# Reading a Binding Site: An Antibody Fv Against an MPN Domain

A helix glutamate is the residue to look at first on this target, an MPN domain-containing protein from Sphingomonadales. It offers a negative charge beside a largely greasy surface, so a binder has to satisfy both. The binder is an antibody Fv, made of VH and VL.

Target sequence: MRLAIPAGVPTPSTAGTQSGQRNHMHLNAMLLYLREQIFAHGGGNEHLHAIFLDADRGFLADRRIVSGNGTALALRMRALFTMALQIGSRSLIVAHNHPSGDCRPSVHDIAATRRMAAIAAALDIELLDHIIITPDRAYSMRAGGDL

Starting design: VH: EVQLVQSGAEVKKPGASVKVSCKASGYSLIISQIYWVRQAPGQGLEWIGEIIAVFNYKNFNEKFKSRATLTVDTSTSTAYLELSSLRSEDTAVYYCARQTGEDYWGQGTLVTVSS VL: DIQMTQSPSSLSASVGDRVTITCKASQNIGGGLAWFQQKPGKAPKGLIYSADHLESGVPSRFSGSGSGTDFTLTISSLQPEDFATYYCQQHGGLFATFGQGTKVEIK

Predicted complex (target, then binder):
């Protein structure tokens, strides 16, 4: 499954769509799922959410990774990869919001993403994408060339 | 407003099956994580399994894996738990819960298994 | 399979008391823990998600803490409506198991 998400992600199609549209609805529905997880308690705090996948990119679990203001990057990386190893994950998708509402990555977001990918690769885990989500938009690090 | 409304109480004989429904309103089941939990009289909460329709994902407590089936019918916004080969120890209140974001629980469905 | 052990299994307390309930996981679950309250004849009600975040509408006297294997639910000043059974639930592994519950009774 390729996650190429431009800025301004469209809403999903209506229920009852034929099977030939399943891949399109799946990608859109996944973004709606991530938005629900991240924004369920408002957008005022930064939330990091991870989707853990097996070697065939089958879904294993999704988890909110220790969220809160000022949590050190090293603590969130440790929590993320502890869960990945416990779950038996072989690939990951991570998503977070900016409390500002701007989905553009900062220099720090790009650096953190590349470090996360390097740690994952050392553990034989692939970071498939890191997505910055707002209530109405998303930015894909992979599609944007930052991963 | 999210609501989860479950089907009514059931009385079953050992060896039968039961299918408990959980109708959602105020939100789409395809992007919801739905848990099923039971509680035998005087006992604690026991997780049965979960379904996330958007990922075509189901997972079960090993205790129930061979007897439980979870489905979602998106056209009627209804989740289902089917439990087969019922025994007297399956007598319990069965709950569905949505835990994608805010925590919502159905009202519970009493299933009584007796001869 | 991740085992969850709650302590104590029951306690007696008075209105105004500080109450502390603990959960211990058999493996590191990060922050993947929720707390629930259940009154007799009612469905459980979520209190805490992600170990330390309050659910919407939950009074501020409830708080959660912990990470890894050791987690705590605290009620800073017990109120009459808080006499109930409390459960933790883990989401750190592949299964979502509950602790055995802690009954908080009036003294």
């Amino acid at each position: 499954m390729r996650l190429a998400i431009p800025a301004g992600v469209p809403t999903p199609s209506t229920a009852g769509t034929q099977s030939g549209q399943r891949n399109h609805m799946h990608l859109n529905a996944m973004l709606l799922y991530l938005r629900e997880q991240i924004f369920a308690h408002g957008g005022g705090n930064e939330h990091l959410h991870a989707i853990f996948l097996d070697a065939d990119r089958g879904f294993l679990a999704d988890r909110r990774i220790v969220s809160g203001n000022g949590t050190a990057l090293a603590l969130r990386m440790r929590a993320l990869f502890t869960m990945a190893l416990q779950i038996g994950s072989r690939s990951l998708i991570v998503a977070h919001n900016h409390p500002s509402g701007d989905c553009r990555p900062s220099v720090h977001d790009i650096a953190a993403t590349r470090r996360m990918a390097a740690i994952a690769a050392a553990l034989d885990i692939e970071l498939l994408d890191h997505i910055i989500i707002t209530p109405d938009r998303a930015y894909s690090m992979r599609a944007g060339g930052d991963l | 407003e999210v609501q989860l409304v479950q089907s009514g109480a059931e009385v079953k004989k050992p060896g039968a099956s039961v299918k408990v429904s959980c109708k959602a309103s105020g939100y789409s089941l395809i992007i919801s994580q739905i848990y099923w939990v039971r509680q035998a009289p005087g006992q604690g909460l026991e997780w049965i399994g979960e379904i996330i329709a958007v990922f075509n994902y189901k997972n079960f407590n090993e205790k129930f894996k061979s007897r439980a089936t979870l489905t979602v019918d998106t056209s009627t916004s209804t989740a289902y738990l089917e439990l087969s080969s019922l025994r007297s120890e399956d007598t319990a209140v069965y709950y569905c819960a949505r835990q994608t974001g805010e925590d919502y629980w159905g009202q519970g469905t009493l299933v009584t298994v007796s001869s | 399979d991740i085992q969850m052990t709650q302590s104590p299994s029951s306690l007696s307390a008075s209105v105004g008391d500080r109450v502390t309930i603990t959960c211990k996981a058999s493996q590191n679950i990060g922050g993947g823990l929720a707390w629930f309250q259940q009154k007799p004849g009612k469905a459980p009600k979520g209190l805490i998600y992600s170990a330390d975040h309050l659910e919407s509408g939950v009074p501020s006297r409830f708080s959660g803490s912990g990470s890894g294997t050791d987690f705590t639910l605290t009620i800073s000043s017990l109120q009459p409506e808080d006499f109930a059974t409390y459960y933790c639930q883990q989401h750190g592994g592949l299964f979502a198991t509950f602790g055995q519950g802690t009954k908080v009774e009036i003294k």

Numbering runs sequentially along each chain as shown. Every structure and every outcome below is computed; nobody has measured an affinity.

The glutamate is target E36. In the starting model, VH R98 forms a salt bridge with it, and VH Y27 hydrogen-bonds to it. Nearby, VH I31, I52, V54 and F55 cover target residues A29, M30, L32, Y33 and F59. VL works mostly around target H41, R63, R64, Q86 and I87. Each round mutates the template, meaning the best design so far. Try to answer each question before reading on.

## Round 1: VH Y27I and V54G

Will the target be bound less tightly after VH Y27I and V54G?

Prediction: Yes, less tightly, so the template is unchanged. In the template, Y27 hydrogen-bonds to target E36, and V54 rests against A29 and Y33 on the same helix. The model can't place either new side chain reliably. Glycine has no side chain to cover that helix, which may contribute, but the two mutations are not separated here.

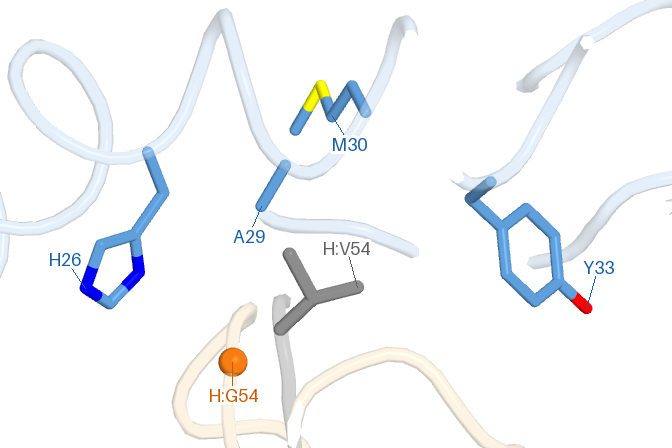
Close-up of VH V54G near target A29, M30 and Y33, with the old side chain in gray, the new one in orange and the target's residues in blue. Throughout, dashed lines are the polar contacts of just the one model drawn; the description keeps to bonds found in a majority of the models.

## Round 2: VH I31E

What is the net effect on binding when the template is altered to give the VH I31E variant?

Prediction: A net loss in binding; the template stays. I31, in CDR-H1, sits against target L32 and E36. The replacement has no dependable modelled position. A likely reason is charge: glutamate brings a negative group to a spot that holds a greasy leucine and an acid of the same sign.

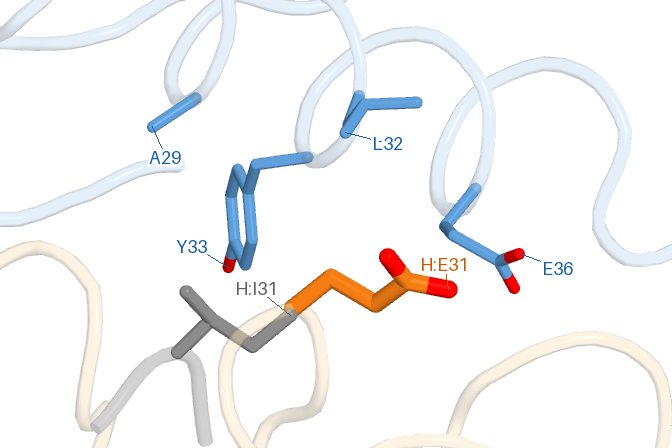
Close-up of VH I31E with target residues L32, Y33 and E36.

## Round 3: VH Y27K, F55I, R98F and E102I

In terms of binding, is the variant with VH Y27K, F55I, R98F and E102I an improvement or a regression over the template?

Prediction: A regression, and a large one, so nothing is carried forward. Three of the four positions matter in the template's contacts: Y27 and R98 both engage target E36, while F55 lies against M30, Y33 and F59. E102 only grazes A40 and H41. Losing arginine's positive charge opposite E36 may be costly, though four simultaneous mutations can't be ranked by blame.

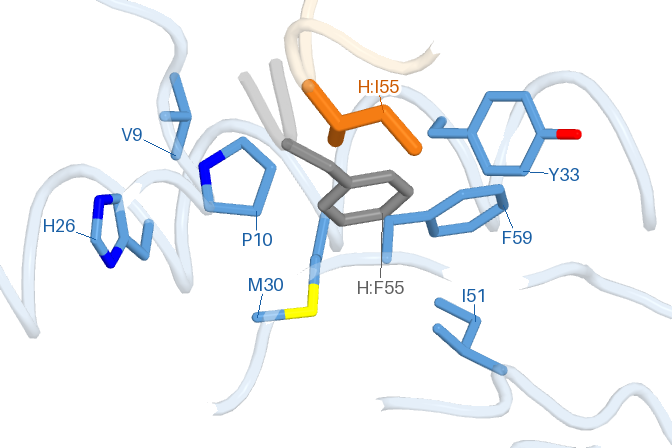
Close-up of VH F55I with target residues M30, Y33 and F59.

## Round 4: VH V54N

If it isn't too much trouble, could you let me know whether VH V54N is likely to hurt the interaction with the target?

Prediction: Yes, it likely hurts it, and the template holds. This round tests position 54 alone. Valine touches target A29 and Y33; asparagine is similar in size, yet the model finds no trustworthy placement for it. The probable problem is polarity, since an amide gains little beside an alanine and the ring of a tyrosine.

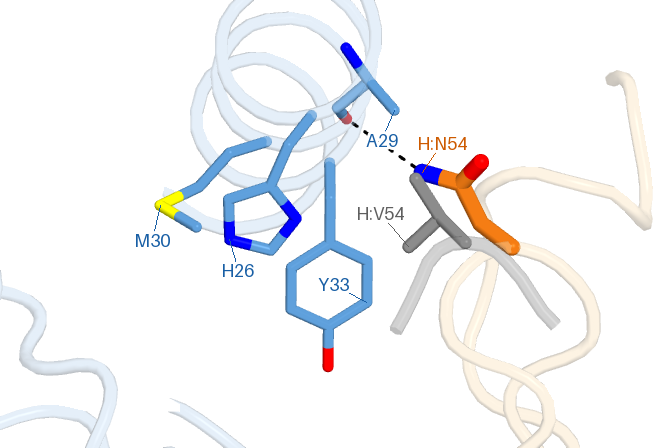
Close-up of VH V54N with target residues A29, M30 and Y33.

## Round 5: VH Y27N

Could you possibly give me your verdict on VH Y27N: a help, a hindrance, or neither for binding the target?

Prediction: Neither, really; the template is kept. Y27 loses its hydrogen bond and its contact with target E36, and N27 makes no lasting contact of its own. VH Y57 also loses its hydrogen bond to the backbone of L60. The predicted binding still holds level, perhaps because R98 can continue to answer E36's charge.

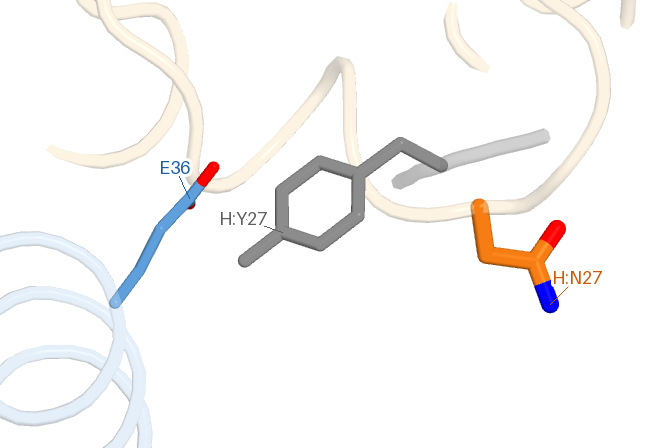
Close-up of VH Y27N with target residue E36.

## Round 6: VH F55M with VL Q27T, G92Q and G93W

Will the target be bound less tightly after VH F55M and VL Q27T, G92Q and G93W?

Prediction: Yes, less tightly, and the template survives. F55 covers target M30, Y33 and F59, while VL G93 makes a backbone hydrogen bond to R63. VL Q27 and G92 have only marginal contacts. None of the four replacements is placed with confidence. Swapping glycine for bulky tryptophan may crowd the VL loop, but the round doesn't isolate that effect.

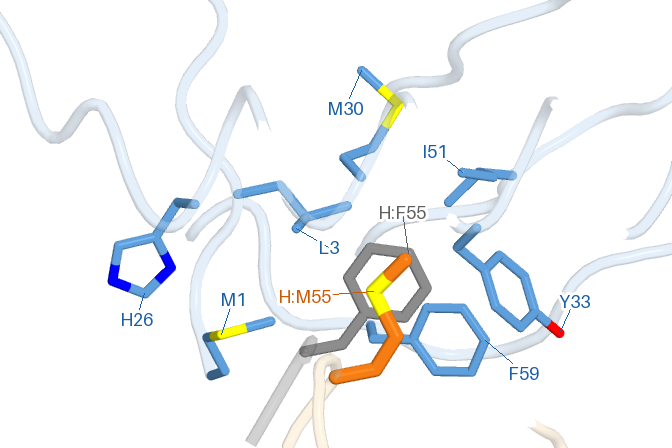
Close-up of VH F55M with target residues M30, Y33 and F59.

## Round 7: VH F55R and Y57W with VL N28L and S50Y

What is the net effect on binding when the template is altered to give the variant with VH F55R and Y57W and VL N28L and S50Y?

Prediction: A net loss in binding, leaving the template in place. The template's F55 and Y57 both meet target F59, and Y57 also contacts L60. In VL, N28 has a backbone hydrogen bond to Q86, and S50 hydrogen-bonds to R64. No new side chain settles convincingly. Arginine's charge is a plausible misfit in F55's greasy surroundings, though the blame may be shared.

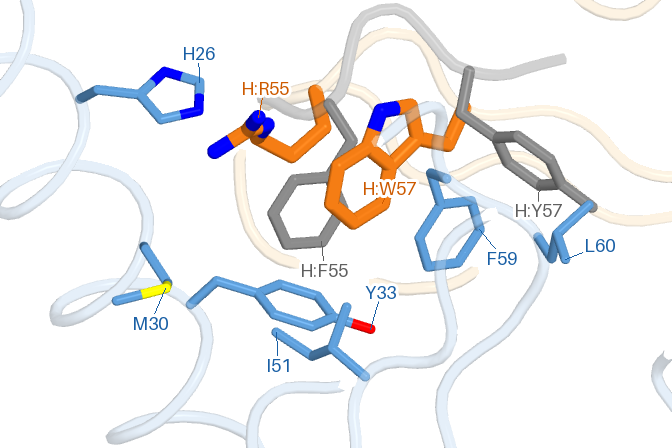
Close-up of VH F55R and Y57W with target residues Y33, F59 and L60.

## Round 8: VH F55I and VL S50T

In terms of binding, is the variant with VH F55I and VL S50T an improvement or a regression over the template?

Prediction: A regression; the template remains. F55 gives up an aromatic ring that lies against target M30, Y33 and F59, and isoleucine offers a smaller surface. That may explain part of the loss. Threonine keeps the hydroxyl of S50, which hydrogen-bonds to R64 in the template, but its modelled position is uncertain too.

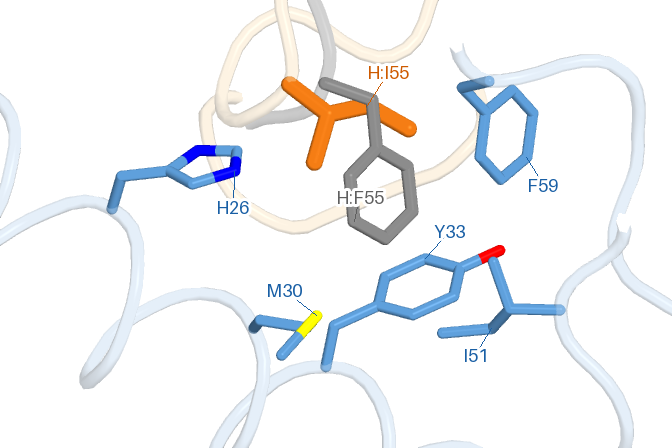
Close-up of VH F55I, the variant laid onto the earlier design's pose, with target residues M30, Y33 and F59.

## Round 9: VH I30L and T100S

If it isn't too much trouble, could you let me know whether VH I30L and T100S are likely to hurt the interaction with the target?

Prediction: No, they should actually help, and this variant becomes the new template. T100 rests against target E36 and Q37; S100 instead hydrogen-bonds to H41. Position 30 has no steady contact before or after. Y57 loses its hydrogen bond to L60's backbone, so the gain comes despite a lost contact. Serine's smaller size may let it sit differently, but I30L can't be ruled out as a contributor.

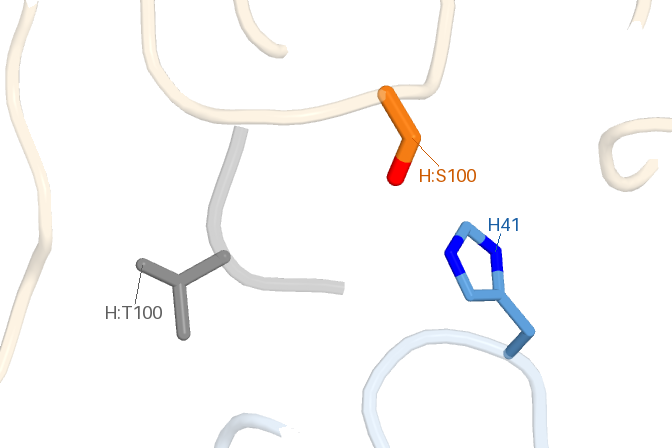
Close-up of VH T100S, the old binder laid onto the new pose, with target residue H41.

## Round 10: VH I31K

Could you possibly give me your verdict on VH I31K: a help, a hindrance, or neither for binding the target?

Prediction: A hindrance, and a severe one; the round 9 design stays the template. I31 now leans on target L32, and lysine finds no reliable place there. Although its charge is opposite to that of nearby E36, the variant does badly. The likely inference is that this greasy spot disfavors charge of either sign.

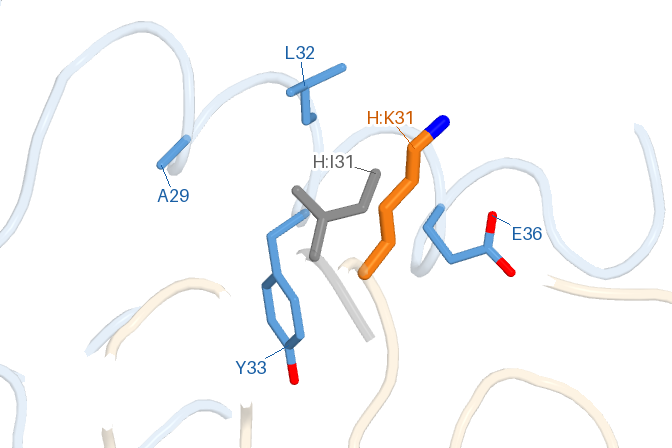
Close-up of VH I31K with target residues L32, Y33 and E36.

## Round 11: VH Y57H and E102F with VL G31D and G93L

Will the target be bound less tightly after VH Y57H and E102F and VL G31D and G93L?

Prediction: No, more tightly, and all four mutations enter the template. H57 keeps Y57's contact with target F59. F102 just reaches A40, and D31 stays at the edge of V66. L93 retains the backbone hydrogen bond to R63 and adds contact with Q86, plausibly because leucine has a side chain to offer where glycine has none. The pose also shifts, and VH G101 gains a backbone hydrogen bond to H41, so credit is shared.

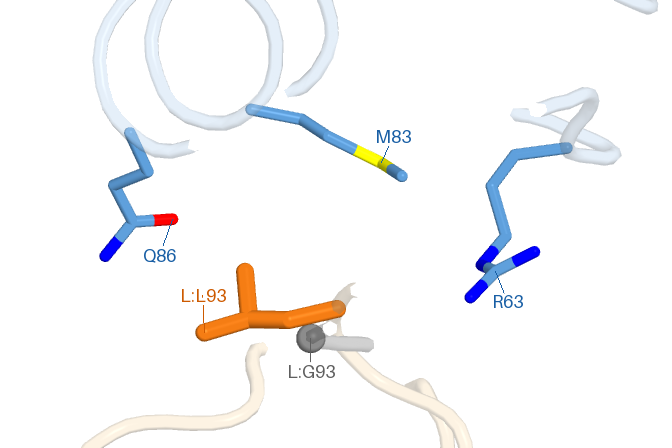
Close-up of VL G93L with target residues R63, M83 and Q86.

## Round 12: VH V54W with VL Y49Q, E55V and H91W

What is the net effect on binding when the template is altered to give the variant with VH V54W and VL Y49Q, E55V and H91W?

Prediction: A net loss in binding, and a large one; the round 11 design remains the template. V54 touches target A29, Y49 lies against H41, and E55 is close to H41. H91 contacts R63 and has a backbone hydrogen bond to it. All four replacements are poorly resolved. Tryptophan is much larger than valine and may not fit at position 54, but the round can't single it out.

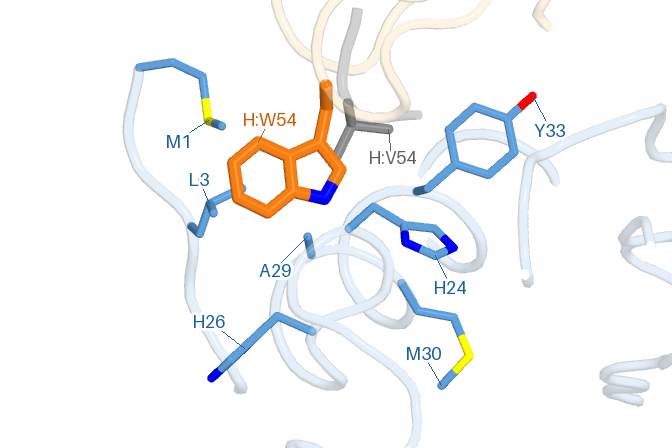
Close-up of VH V54W with target residues A29, M30 and Y33.

## Round 13: VH G101L

In terms of binding, is the VH G101L variant an improvement or a regression over the template?

Prediction: Neither; it performs on par, and the template is retained. G101's backbone hydrogen bond to target H41 disappears, and L101 makes only slight contact with the same histidine. The contacts alone would suggest a loss, and they don't show what offsets it.

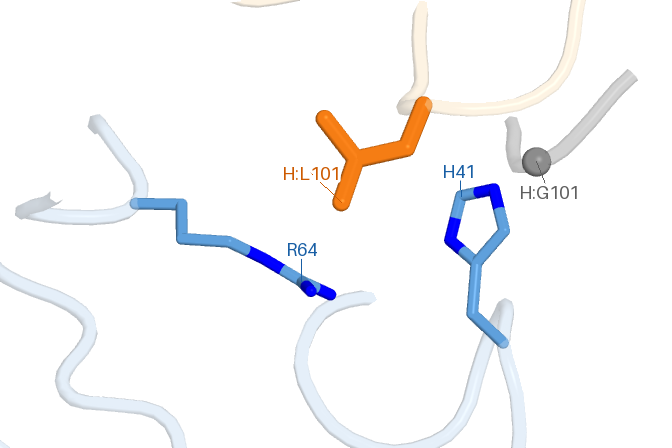
Close-up of VH G101L, the old binder laid onto the new pose, with target residues H41 and R64.

## Round 14: VH L30I, F55G and R98Y with VL D31S

If it isn't too much trouble, could you let me know whether VH L30I, F55G and R98Y with VL D31S are likely to hurt the interaction with the target?

Prediction: Yes, they likely hurt it badly, so the template doesn't move. F55 covers target M30, Y33 and F59, and R98 holds its salt bridge with E36. L30 has no steady contact, and D31 only brushes V66. None of the new residues has a clear modelled position. Removing both a large aromatic and a positive charge probably matters, but the shares are unknown.

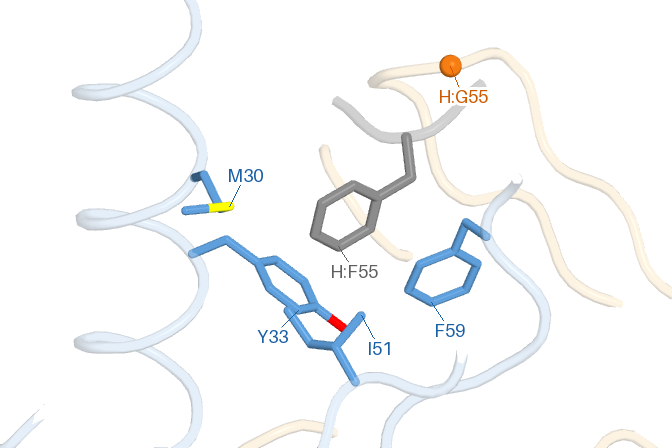
Close-up of VH F55G, the variant laid onto the earlier design's pose, with target residues M30, Y33 and F59.

## Round 15: VH G101R and VL L93G

Could you possibly give me your verdict on VH G101R with VL L93G: a help, a hindrance, or neither for binding the target?

Prediction: Neither, really, and the round 11 design is still the template. R101 swaps a backbone hydrogen bond to target H41 for contact with A40 and H41. G93 gives up leucine's contact with Q86 and the backbone hydrogen bond to R63. New contact at one position may offset loss at the other, but the pair can't show whether either mutation is neutral alone.

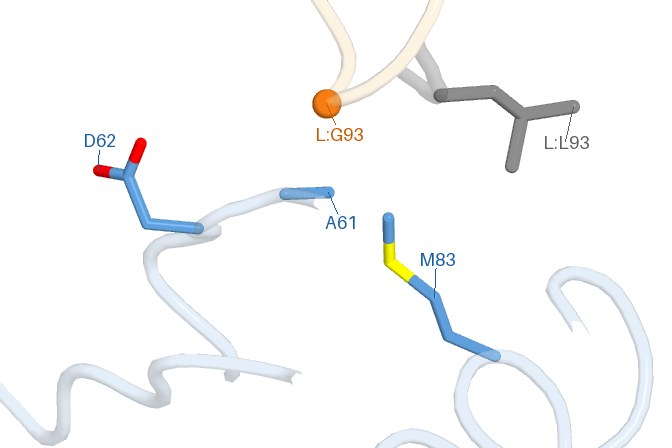
Close-up of VL L93G, the old binder laid onto the new pose, with target residues A61, D62 and M83.

## Round 16: VL G30D

Will the target be bound less tightly after VL G30D?

Prediction: No, more tightly, and the mutation joins the template. G30 has no steady contact; D30 comes near target R63, A79 and M83. The pose shifts: neighboring D31 gains a salt bridge with R63, and L93 reaches F52 and M83. In exchange, H91 and L93 lose their backbone hydrogen bonds to R63. Added negative charge near an arginine is a sensible explanation.

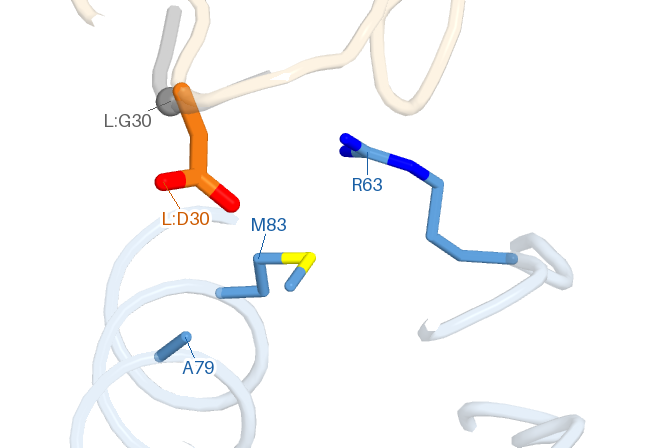
Close-up of VL G30D with target residues R63, A79 and M83.

## The best design

The round 16 variant is the overall best, predicted to bind far better than the starting design. It carries VH I30L, Y57H, T100S and E102F, and VL G30D, G31D and G93L. Its modelled interface earns only moderate confidence.

Final design: VH: EVQLVQSGAEVKKPGASVKVSCKASGYSLLISQIYWVRQAPGQGLEWIGEIIAVFNHKNFNEKFKSRATLTVDTSTSTAYLELSSLRSEDTAVYYCARQSGFDYWGQGTLVTVSS VL: DIQMTQSPSSLSASVGDRVTITCKASQNIDDGLAWFQQKPGKAPKGLIYSADHLESGVPSRFSGSGSGTDFTLTISSLQPEDFATYYCQQHGLLFATFGQGTKVEIK

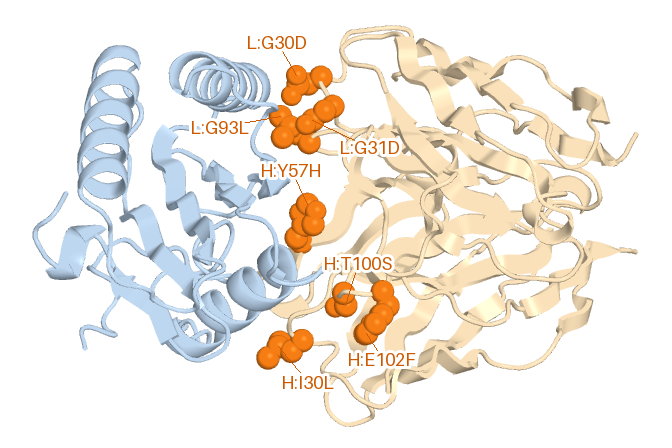
The whole final complex, with the target in pale blue, the binder in pale orange and the side chains that differ from the start as orange spheres.

## What this target wants from a binder

The predictions favor a greasy VH surface against the target helix bearing A29, M30, L32 and Y33. VH 31 should stay hydrophobic: both charges fail there when tested alone. VH 54 favors a compact hydrophobic residue. Asparagine alone is worse, and glycine and tryptophan appear only in losing combinations. VH 55 seems to want its phenylalanine against M30, Y33 and F59, since every replacement loses, though always alongside other mutations.

Keep a positive charge at VH 98 for target E36. Both aromatic replacements there accompany large losses, again in mixed company. VH 27 is more forgiving, as asparagine alone costs nothing noticeable. VH 101 also tolerates leucine, and serine at VH 100 is compatible with better binding.

On the VL side, the clearest lesson is acidity near target R63: G30D helps on its own, and D31 pairs with that arginine in the final model. Leucine at VL 93 reaches F52, M83 and I87, but its separate value is unproven. Avoid putting charge into the greasy helix contact, and be wary of changing several contact residues at once.